The target is an MMPL family transporter from Streptomyces.

Target sequence: MPGTESQKALDLLKEKFPAASADGASARVVVRTPAHEKISDAQPKKNVATLAADLSKAPQVVATSDPFTTGAVSKDGTSAHTIVTYKVAALKISDDAHNALKKAADDARANGLVVEMGGDAVPADARHGAGSERATGPRNR

Starting minibinder sequence: SSADEKEFRGPLFFIRHVAKERDIESLKNVRKNMKKEAKKSKNPAFINEIIDLIELFIKFIKKEQ

In silico complex, binder last:
């Protein structure tokens, strides 16, 4: 039966590392550098660390992963991702937690990162990144 | 230890996440980085336990496929 062997490893994880046992919602936050920069360059790396810190302080978040520790960096070095894990299931995520996630992403974008988000912790309207203004640009309306 | 658990809580949740996704490539990448961390660490025993866990995930996922 699929999952039986890997379920044993998940059970062992809970037993040996109880701090990683929470099973709430998650968000995958993907960051990319502008052209000709790498995630490991001094300023992008600092901006990613700031984003990770902001995500870690958000309401209902139990942990964020550091892509430089986990190796979650693309082979060409232009993108990285972090997993944000919540205490609660997706339907129980508060408005304050959603707002904090959006603010962290918007602040990272203001610092020059391209940020995209997915996963069951992310409201559908936030999955499109910077919102509708980016898709069409400024208009005279 | 409690301090080690707090320091590696993020990586442990990441490992759990990518293992549930059956993402062997990500598991291999985090294993590689944990090995680097173990070489730098004054107390690598906790990190080595994490590495052992990653290797079990990879082994078991491969058995399922």
């Amino acid at each position: 039966m699929p999952g039986t062997e890997s379920q044993k490893a998940l059970d062992l994880l809970k037993e040996k590392f109880p701090a990683a046992s929470a099973d709430g919602a998650s968000a995958r936050v993907v960051v990319r550098t502008p052209a000709h920069e790498k995630i490991s360059d001094a300023q992008p790396k600092k901006n990613v660390a700031t984003l990770a810190a902001d995500l870690s302080k958000a309401p209902q978040v139990v942990a964020t992963s550091d892509p430089f520790t986990t190796g979650a960096v693309s082979k060409d070095g232009t993108s990285a991702h972090t997993i944000v894990t919540y205490k609660v299931a997706a339907l129980k995520i508060s408005d304050d937690a959603h707002n904090a996630l959006k603010k962290a992403a918007d602040d990272a974008r203001a610092n020059g990162l391209v940020v995209e988000m997915g996963g069951d912790a992310v409201p559908a309207d936030a999955r499109h990144g910077a919102g509708s203004e980016r898709a069409t640009g400024p208009r005279n309306r | 230890s409690s301090a080690d658990e707090k320091e590696f809580r993020g990586p442990l949740f990441f490992i759990r996440h990518v293992a549930k996704e059956r993402d062997i490539e990500s598991l291999k990448n985090v294993r590689k980085n944990m090995k680097k961390e173990a070489k730098k660490s004054k107390n690598p025993a906790f990190i080595n336990e994490i590495i052992d866990l990653i290797e079990l995930f990879i082994k078991f996922i491969k058995k399922e496929q």

All structures and binding effects here are computed predictions, not laboratory measurements.

Can I order the binder with F14Y and F57L without worrying about losing binding?

Prediction: Yes, binding should improve. Tyr14 keeps the old ring's contacts with target Ser65, Thr70, Ala72, His81 and Ile83, and adds a hydrogen bond to His81. Leu57 stays against target Ala9 and Leu10 but gives up Leu13. The new bond may help, though neither mutation is tested alone. Both enter the parent sequence, the best design so far.

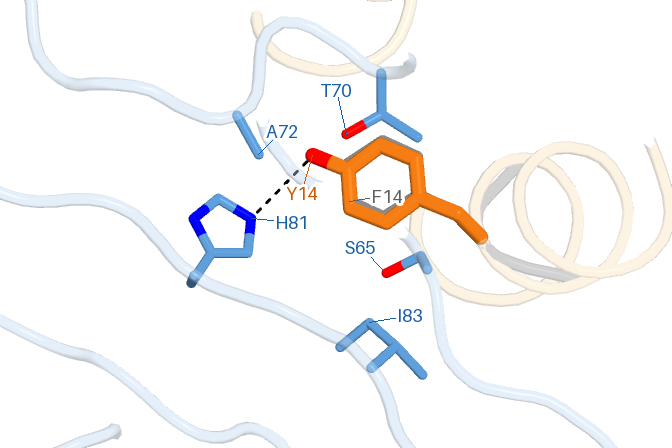
F14Y near target Thr70, His81 and Ile83, with the old side chain gray, the new one orange and target residues blue. Here and below, any dashes link polar atoms that lie close in one sampled model; the text counts only contacts that most of the models share.

Would F13L with F60A strengthen the binder's grip?

Prediction: No, binding should stay roughly where it was. Leu13 keeps target Ala20 and Thr85 but loses Ala22, Val62 and Ala63. Ala60 still meets target Glu5 and Ser6, suggesting that a ring is unnecessary there. The parent sequence stays.

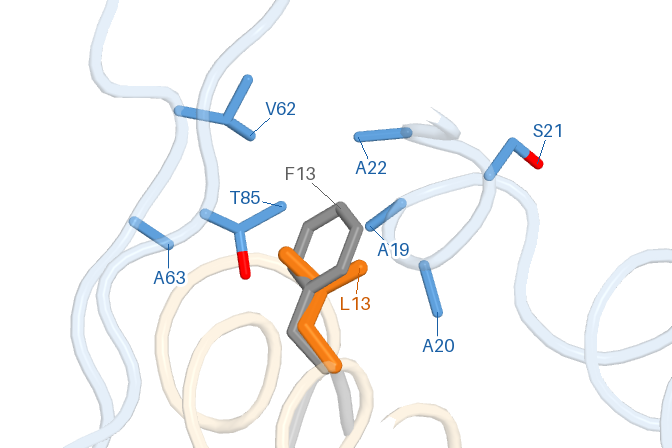
F13L beside target Ala20, Ala22 and Thr85.

Is F13L alone affinity-enhancing, affinity-reducing or neutral?

Prediction: Neutral. Leucine gives up the same contacts, while binder Arg9 again picks up target Ala63, perhaps compensating. The mutation is not carried forward.

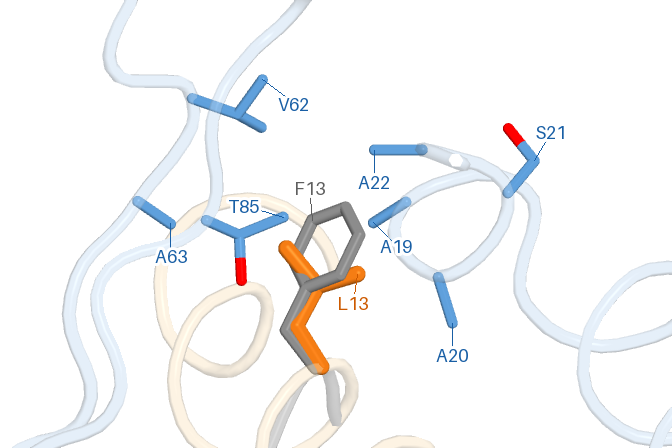
F13L with target Val62, Ala63 and Thr85.

What is the call on F13R with A19F: keep, cut or indifferent?

Prediction: Cut; modelled binding worsens sharply. Arg13 hydrogen-bonds to target Thr85 and the Ala20 and Ala22 backbone, but leaves Val62 and Ala63. Binder residue 19, formerly just grazing target Leu10, now rests on Ala9 and Leu10. Binder Tyr14 loses its hydrogen bond. Placing a charge in a largely nonpolar pocket may be costly, but either mutation could be responsible.

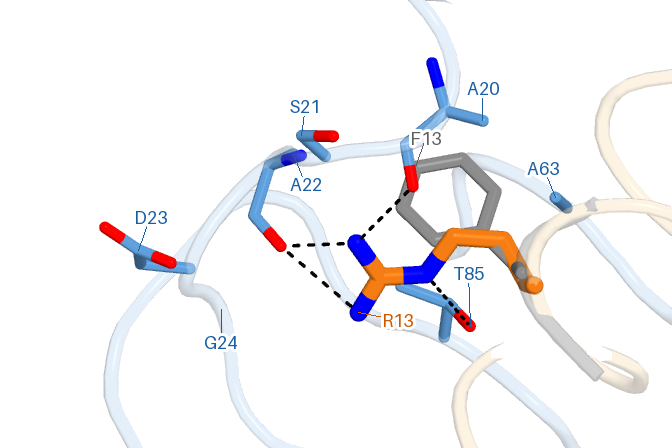
F13R among target Ala20, Ala22 and Thr85.

How does E64I change binding?

Prediction: It erodes binding. Glu64, at the end of the binder's third helix, hydrogen-bonds to the target's Gly3 and Ser6 backbone and the Ser6 side chain. Isoleucine's side chain cannot make these bonds, and its contact with target Pro2 apparently falls short of replacing them. Glu64 stays.

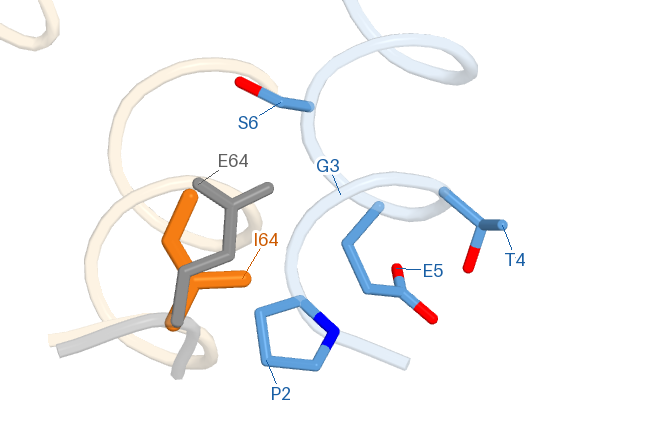
E64I near target Pro2, Gly3 and Ser6.

Hypothetically, would L53I make binding worse or better?

Prediction: Better. On the third helix, Ile53 keeps leucine's contacts with target Leu13 and Phe17 and adds Leu12 and Lys16. Binder Leu12 also gains target Leu13. Branching closer to the backbone seems to suit this face of the target helix. L53I joins the parent sequence.

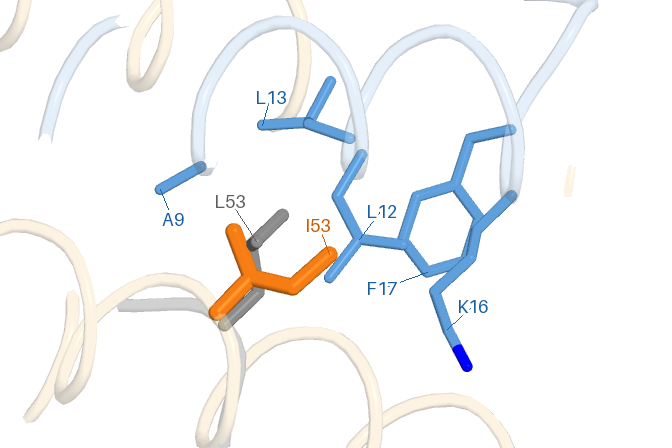
L53I against target Leu12, Leu13, Lys16 and Phe17.

Can I order F13L in this parent sequence without losing binding?

Prediction: No, binding likely drops. Leucine again loses target Ala22, Val62 and Ala63. This time binder Arg9 also loses a hydrogen bond to the target's Val62 backbone, and binder Glu5 and Leu12 lose some packing. A mutation tolerated earlier is now rejected, suggesting that its cost depends on the surrounding sequence.

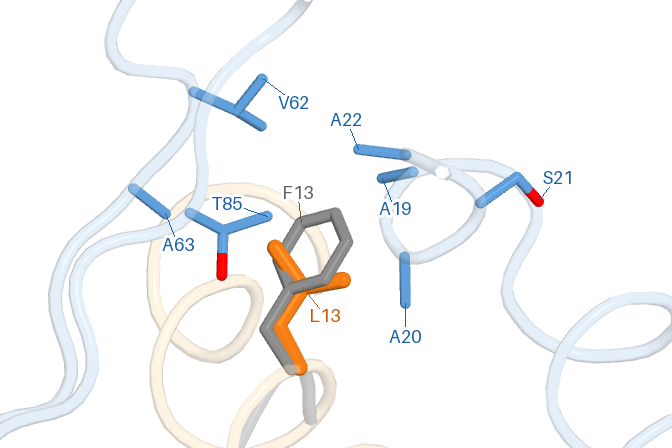
F13L facing target Ala22, Val62 and Ala63.

Would E64D strengthen the binder's hold on the target?

Prediction: No, it weakens the modelled grip. Asp64 keeps the charge and the bonds to target Ser6, but trades a backbone bond at Glu5 for one at Gly3. Glutamate's longer reach may fit the start of this target helix better, although the contacts differ little. Glu64 is retained.

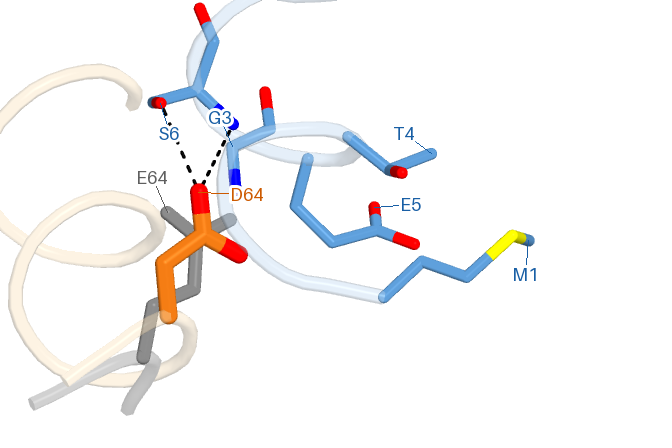
E64D beside target Gly3, Glu5 and Ser6.

Would you class M34F as affinity-enhancing, affinity-reducing or neutral?

Prediction: Neutral. Met34, on the binder's second helix, lies against target Thr69, which phenylalanine only brushes. A new salt bridge between binder Lys63 and target Glu5 may offset that loss. The parent sequence is unchanged.

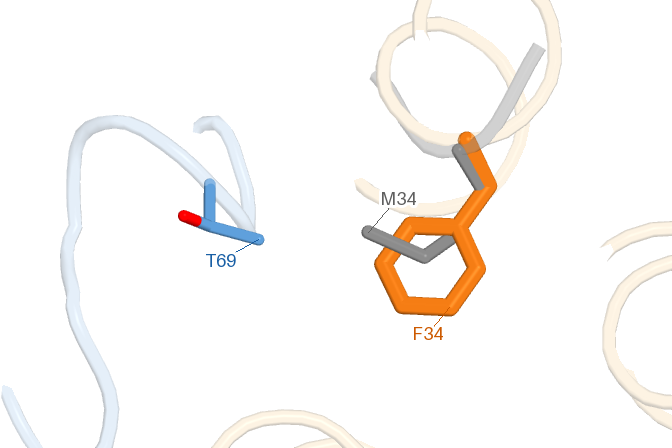
M34F next to target Thr69.

Keep, cut or indifferent: what is the call on L12D with F13I?

Prediction: Cut; expected binding is far worse. In the parent sequence, Leu12 covers target Leu13, Phe17 and Ala20, while binder Phe13 fills the adjacent pocket. The mutant cannot be placed reliably on the target, so its contacts are unknown. A charge on this hydrophobic patch and the loss of the ring are both plausible causes.

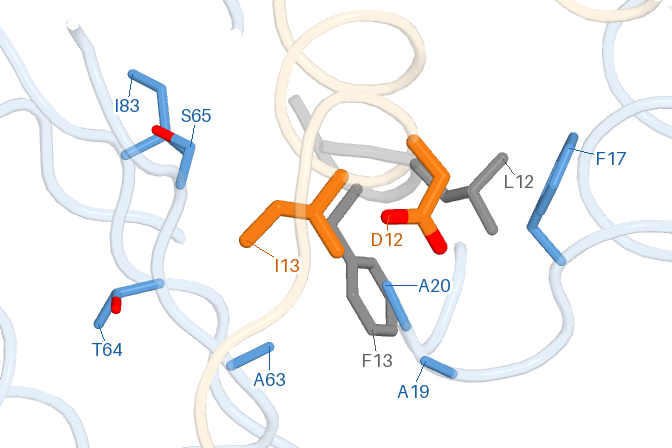
L12D and F13I with target Phe17, Ala20 and Ala63.

Briefly, how do I15T, E37D and L57V together change binding?

Prediction: They erode it severely. Thr15 settles against target Leu13 and Phe17, where isoleucine only skimmed Leu13. Asp37 loses a faint contact with target Thr69, and Val57 keeps target Ala9 but no longer reaches Leu10. Binder Glu5 and Arg9 also lose contacts. Shortening residue 57 may matter, but the causes cannot be separated. None is kept.

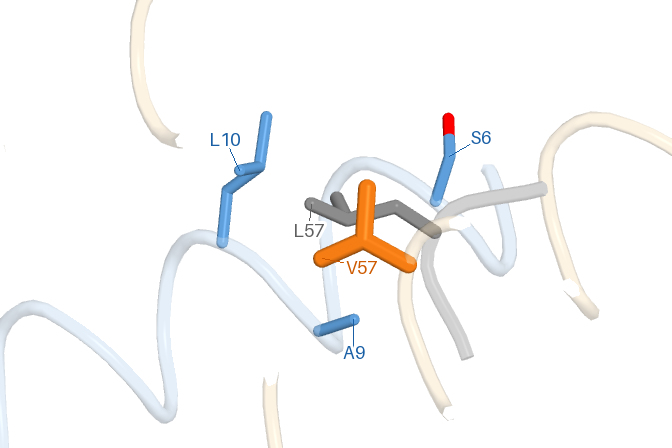
L57V near target Ser6, Ala9 and Leu10.

Would a mutant with R9K, E37Q and F46K bind worse or better?

Prediction: Neither better nor worse. Lys9 keeps target Ala19 and the bond to the Val62 backbone, but loses Ala63. Gln37 gains a hydrogen bond to the target's Thr69 backbone, while Lys46 hardly reaches target Phe17, where the old ring rested. Gains and losses may cancel, and the parent sequence stands.

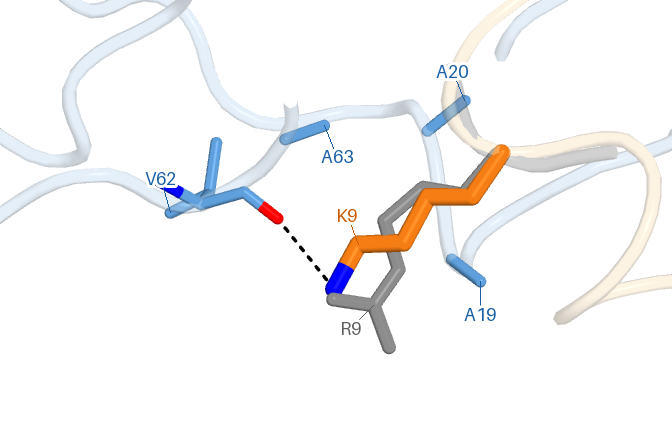
R9K alongside target Ala19, Val62 and Ala63.

Can I order N33S without putting binding at risk?

Prediction: Yes, binding should hold steady. Asn33 hydrogen-bonds to the target backbone at Phe68 and Thr69. The shorter serine keeps the Thr69 bond and the packing against target Thr70, which appears sufficient. With no gain, the parent sequence keeps Asn33.

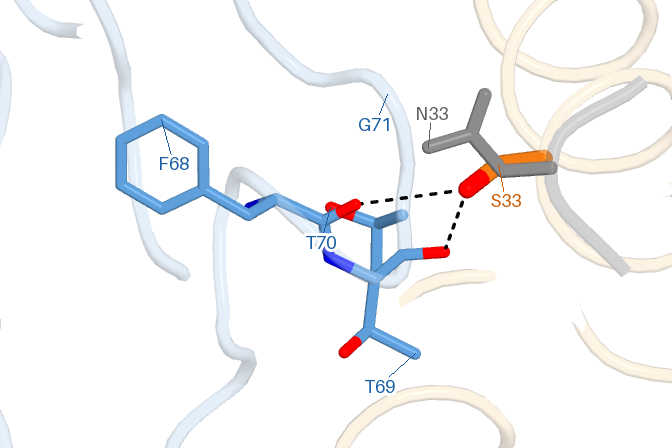
N33S by target Phe68, Thr69 and Thr70.

Would I15H, R16Y and M34Q tighten the binder's grip?

Prediction: No, the computed grip weakens greatly. Arg16 forms a salt bridge with target Asp23 and hydrogen-bonds to the Ala20 and Ala22 backbone. Tyrosine still touches target Leu10 and Leu13 but loses all those polar links. His15, like isoleucine, only grazes target Leu13, and Gln34 loses target Thr69. Removing arginine is the likeliest cause, though it is not isolated. The mutant is dropped.

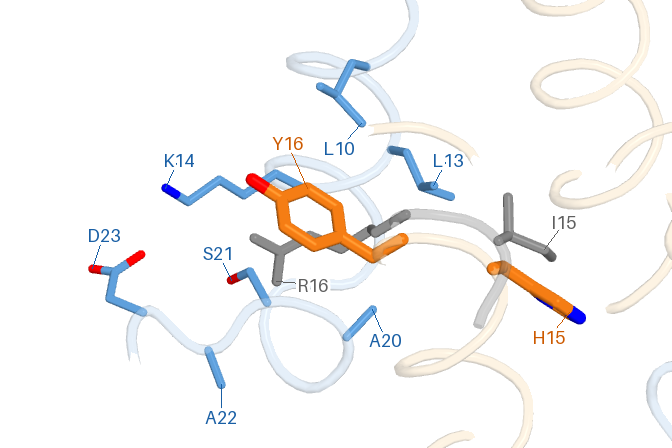
R16Y and I15H among target Leu13, Ala20, Ala22 and Asp23.

Is the R9A, F46Y and F60A mutant affinity-enhancing, affinity-reducing or neutral?

Prediction: Affinity-enhancing. Ala9 gives up arginine's bond to target Val62 and most of its packing. Tyr46 keeps an aromatic ring on target Phe17, and Ala60 still meets target Glu5 and Ser6. Binder Glu49 gains target Phe17, while binder Tyr14 trades its hydrogen bond to target His81 for packing. These contacts do not clearly explain the gain. All three mutations enter the parent sequence.

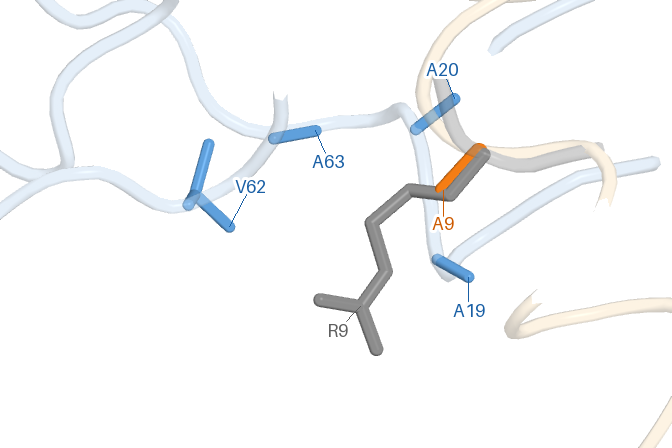
R9A near target Ala19, Ala20, Val62 and Ala63.

What is the call on N29L: keep, cut or indifferent?

Prediction: Indifferent; modelled binding is flat. Both side chains at this second-helix position only skim target Thr70 and Gly71, so leucine probably has little surface to bury. Asn29 remains.

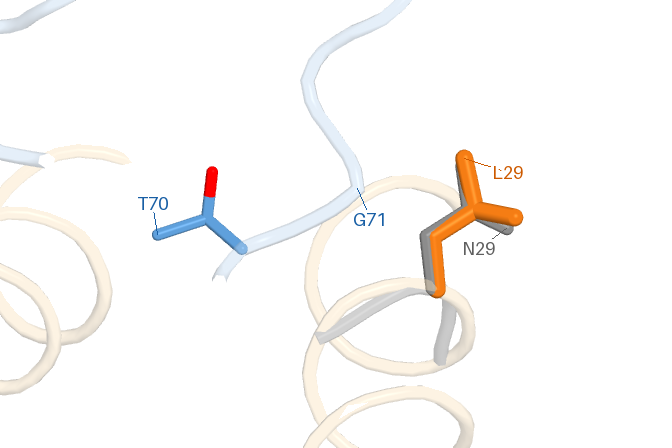
N29L beside target Thr70 and Gly71.

The best design overall carries R9A, F14Y, F46Y, L53I, F57L and F60A. It is predicted to bind far better than the starting design, with a confidently modelled interface.

Final sequence: SSADEKEFAGPLFYIRHVAKERDIESLKNVRKNMKKEAKKSKNPAYINEIIDIIELLIKAIKKEQ

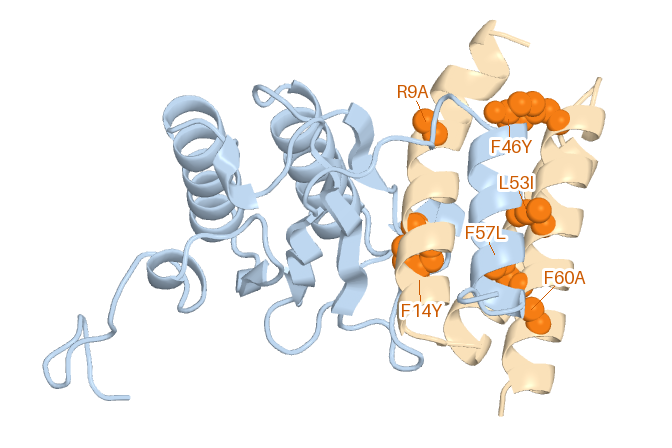
The final complex, with the target pale blue, the binder pale orange and side chains that differ from the start as orange spheres.

On the binder's first helix, the predictions favor hydrophobic Leu12 against target Phe17, aromatic Phe13 between target Ala20, Val62 and Thr85, and a ring such as Tyr14 against target His81 and Ile83. Arg16 appears to supply the polar anchor, pairing with target Asp23 and the nearby backbone. On the second helix, Val30 and Asn33 hydrogen-bond to the target backbone from Phe68 to Thr70, and positions 29, 33 and 34 tolerate the single mutations tried.

On the third helix, they favor Ile53 and Leu57 along the target's nonpolar face from Ala9 to Leu13, with Tyr46 and Ile50 covering target Phe17 and the full reach of Glu64 at target Ser6. Alanine suffices at binder positions 9 and 60 in this design. The predictions argue against shrinking binder Phe13 and against making Glu64 shorter or nonpolar. Less directly, the combined mutants warn against charges at positions 12 or 13, replacing Arg16 and shortening Leu57.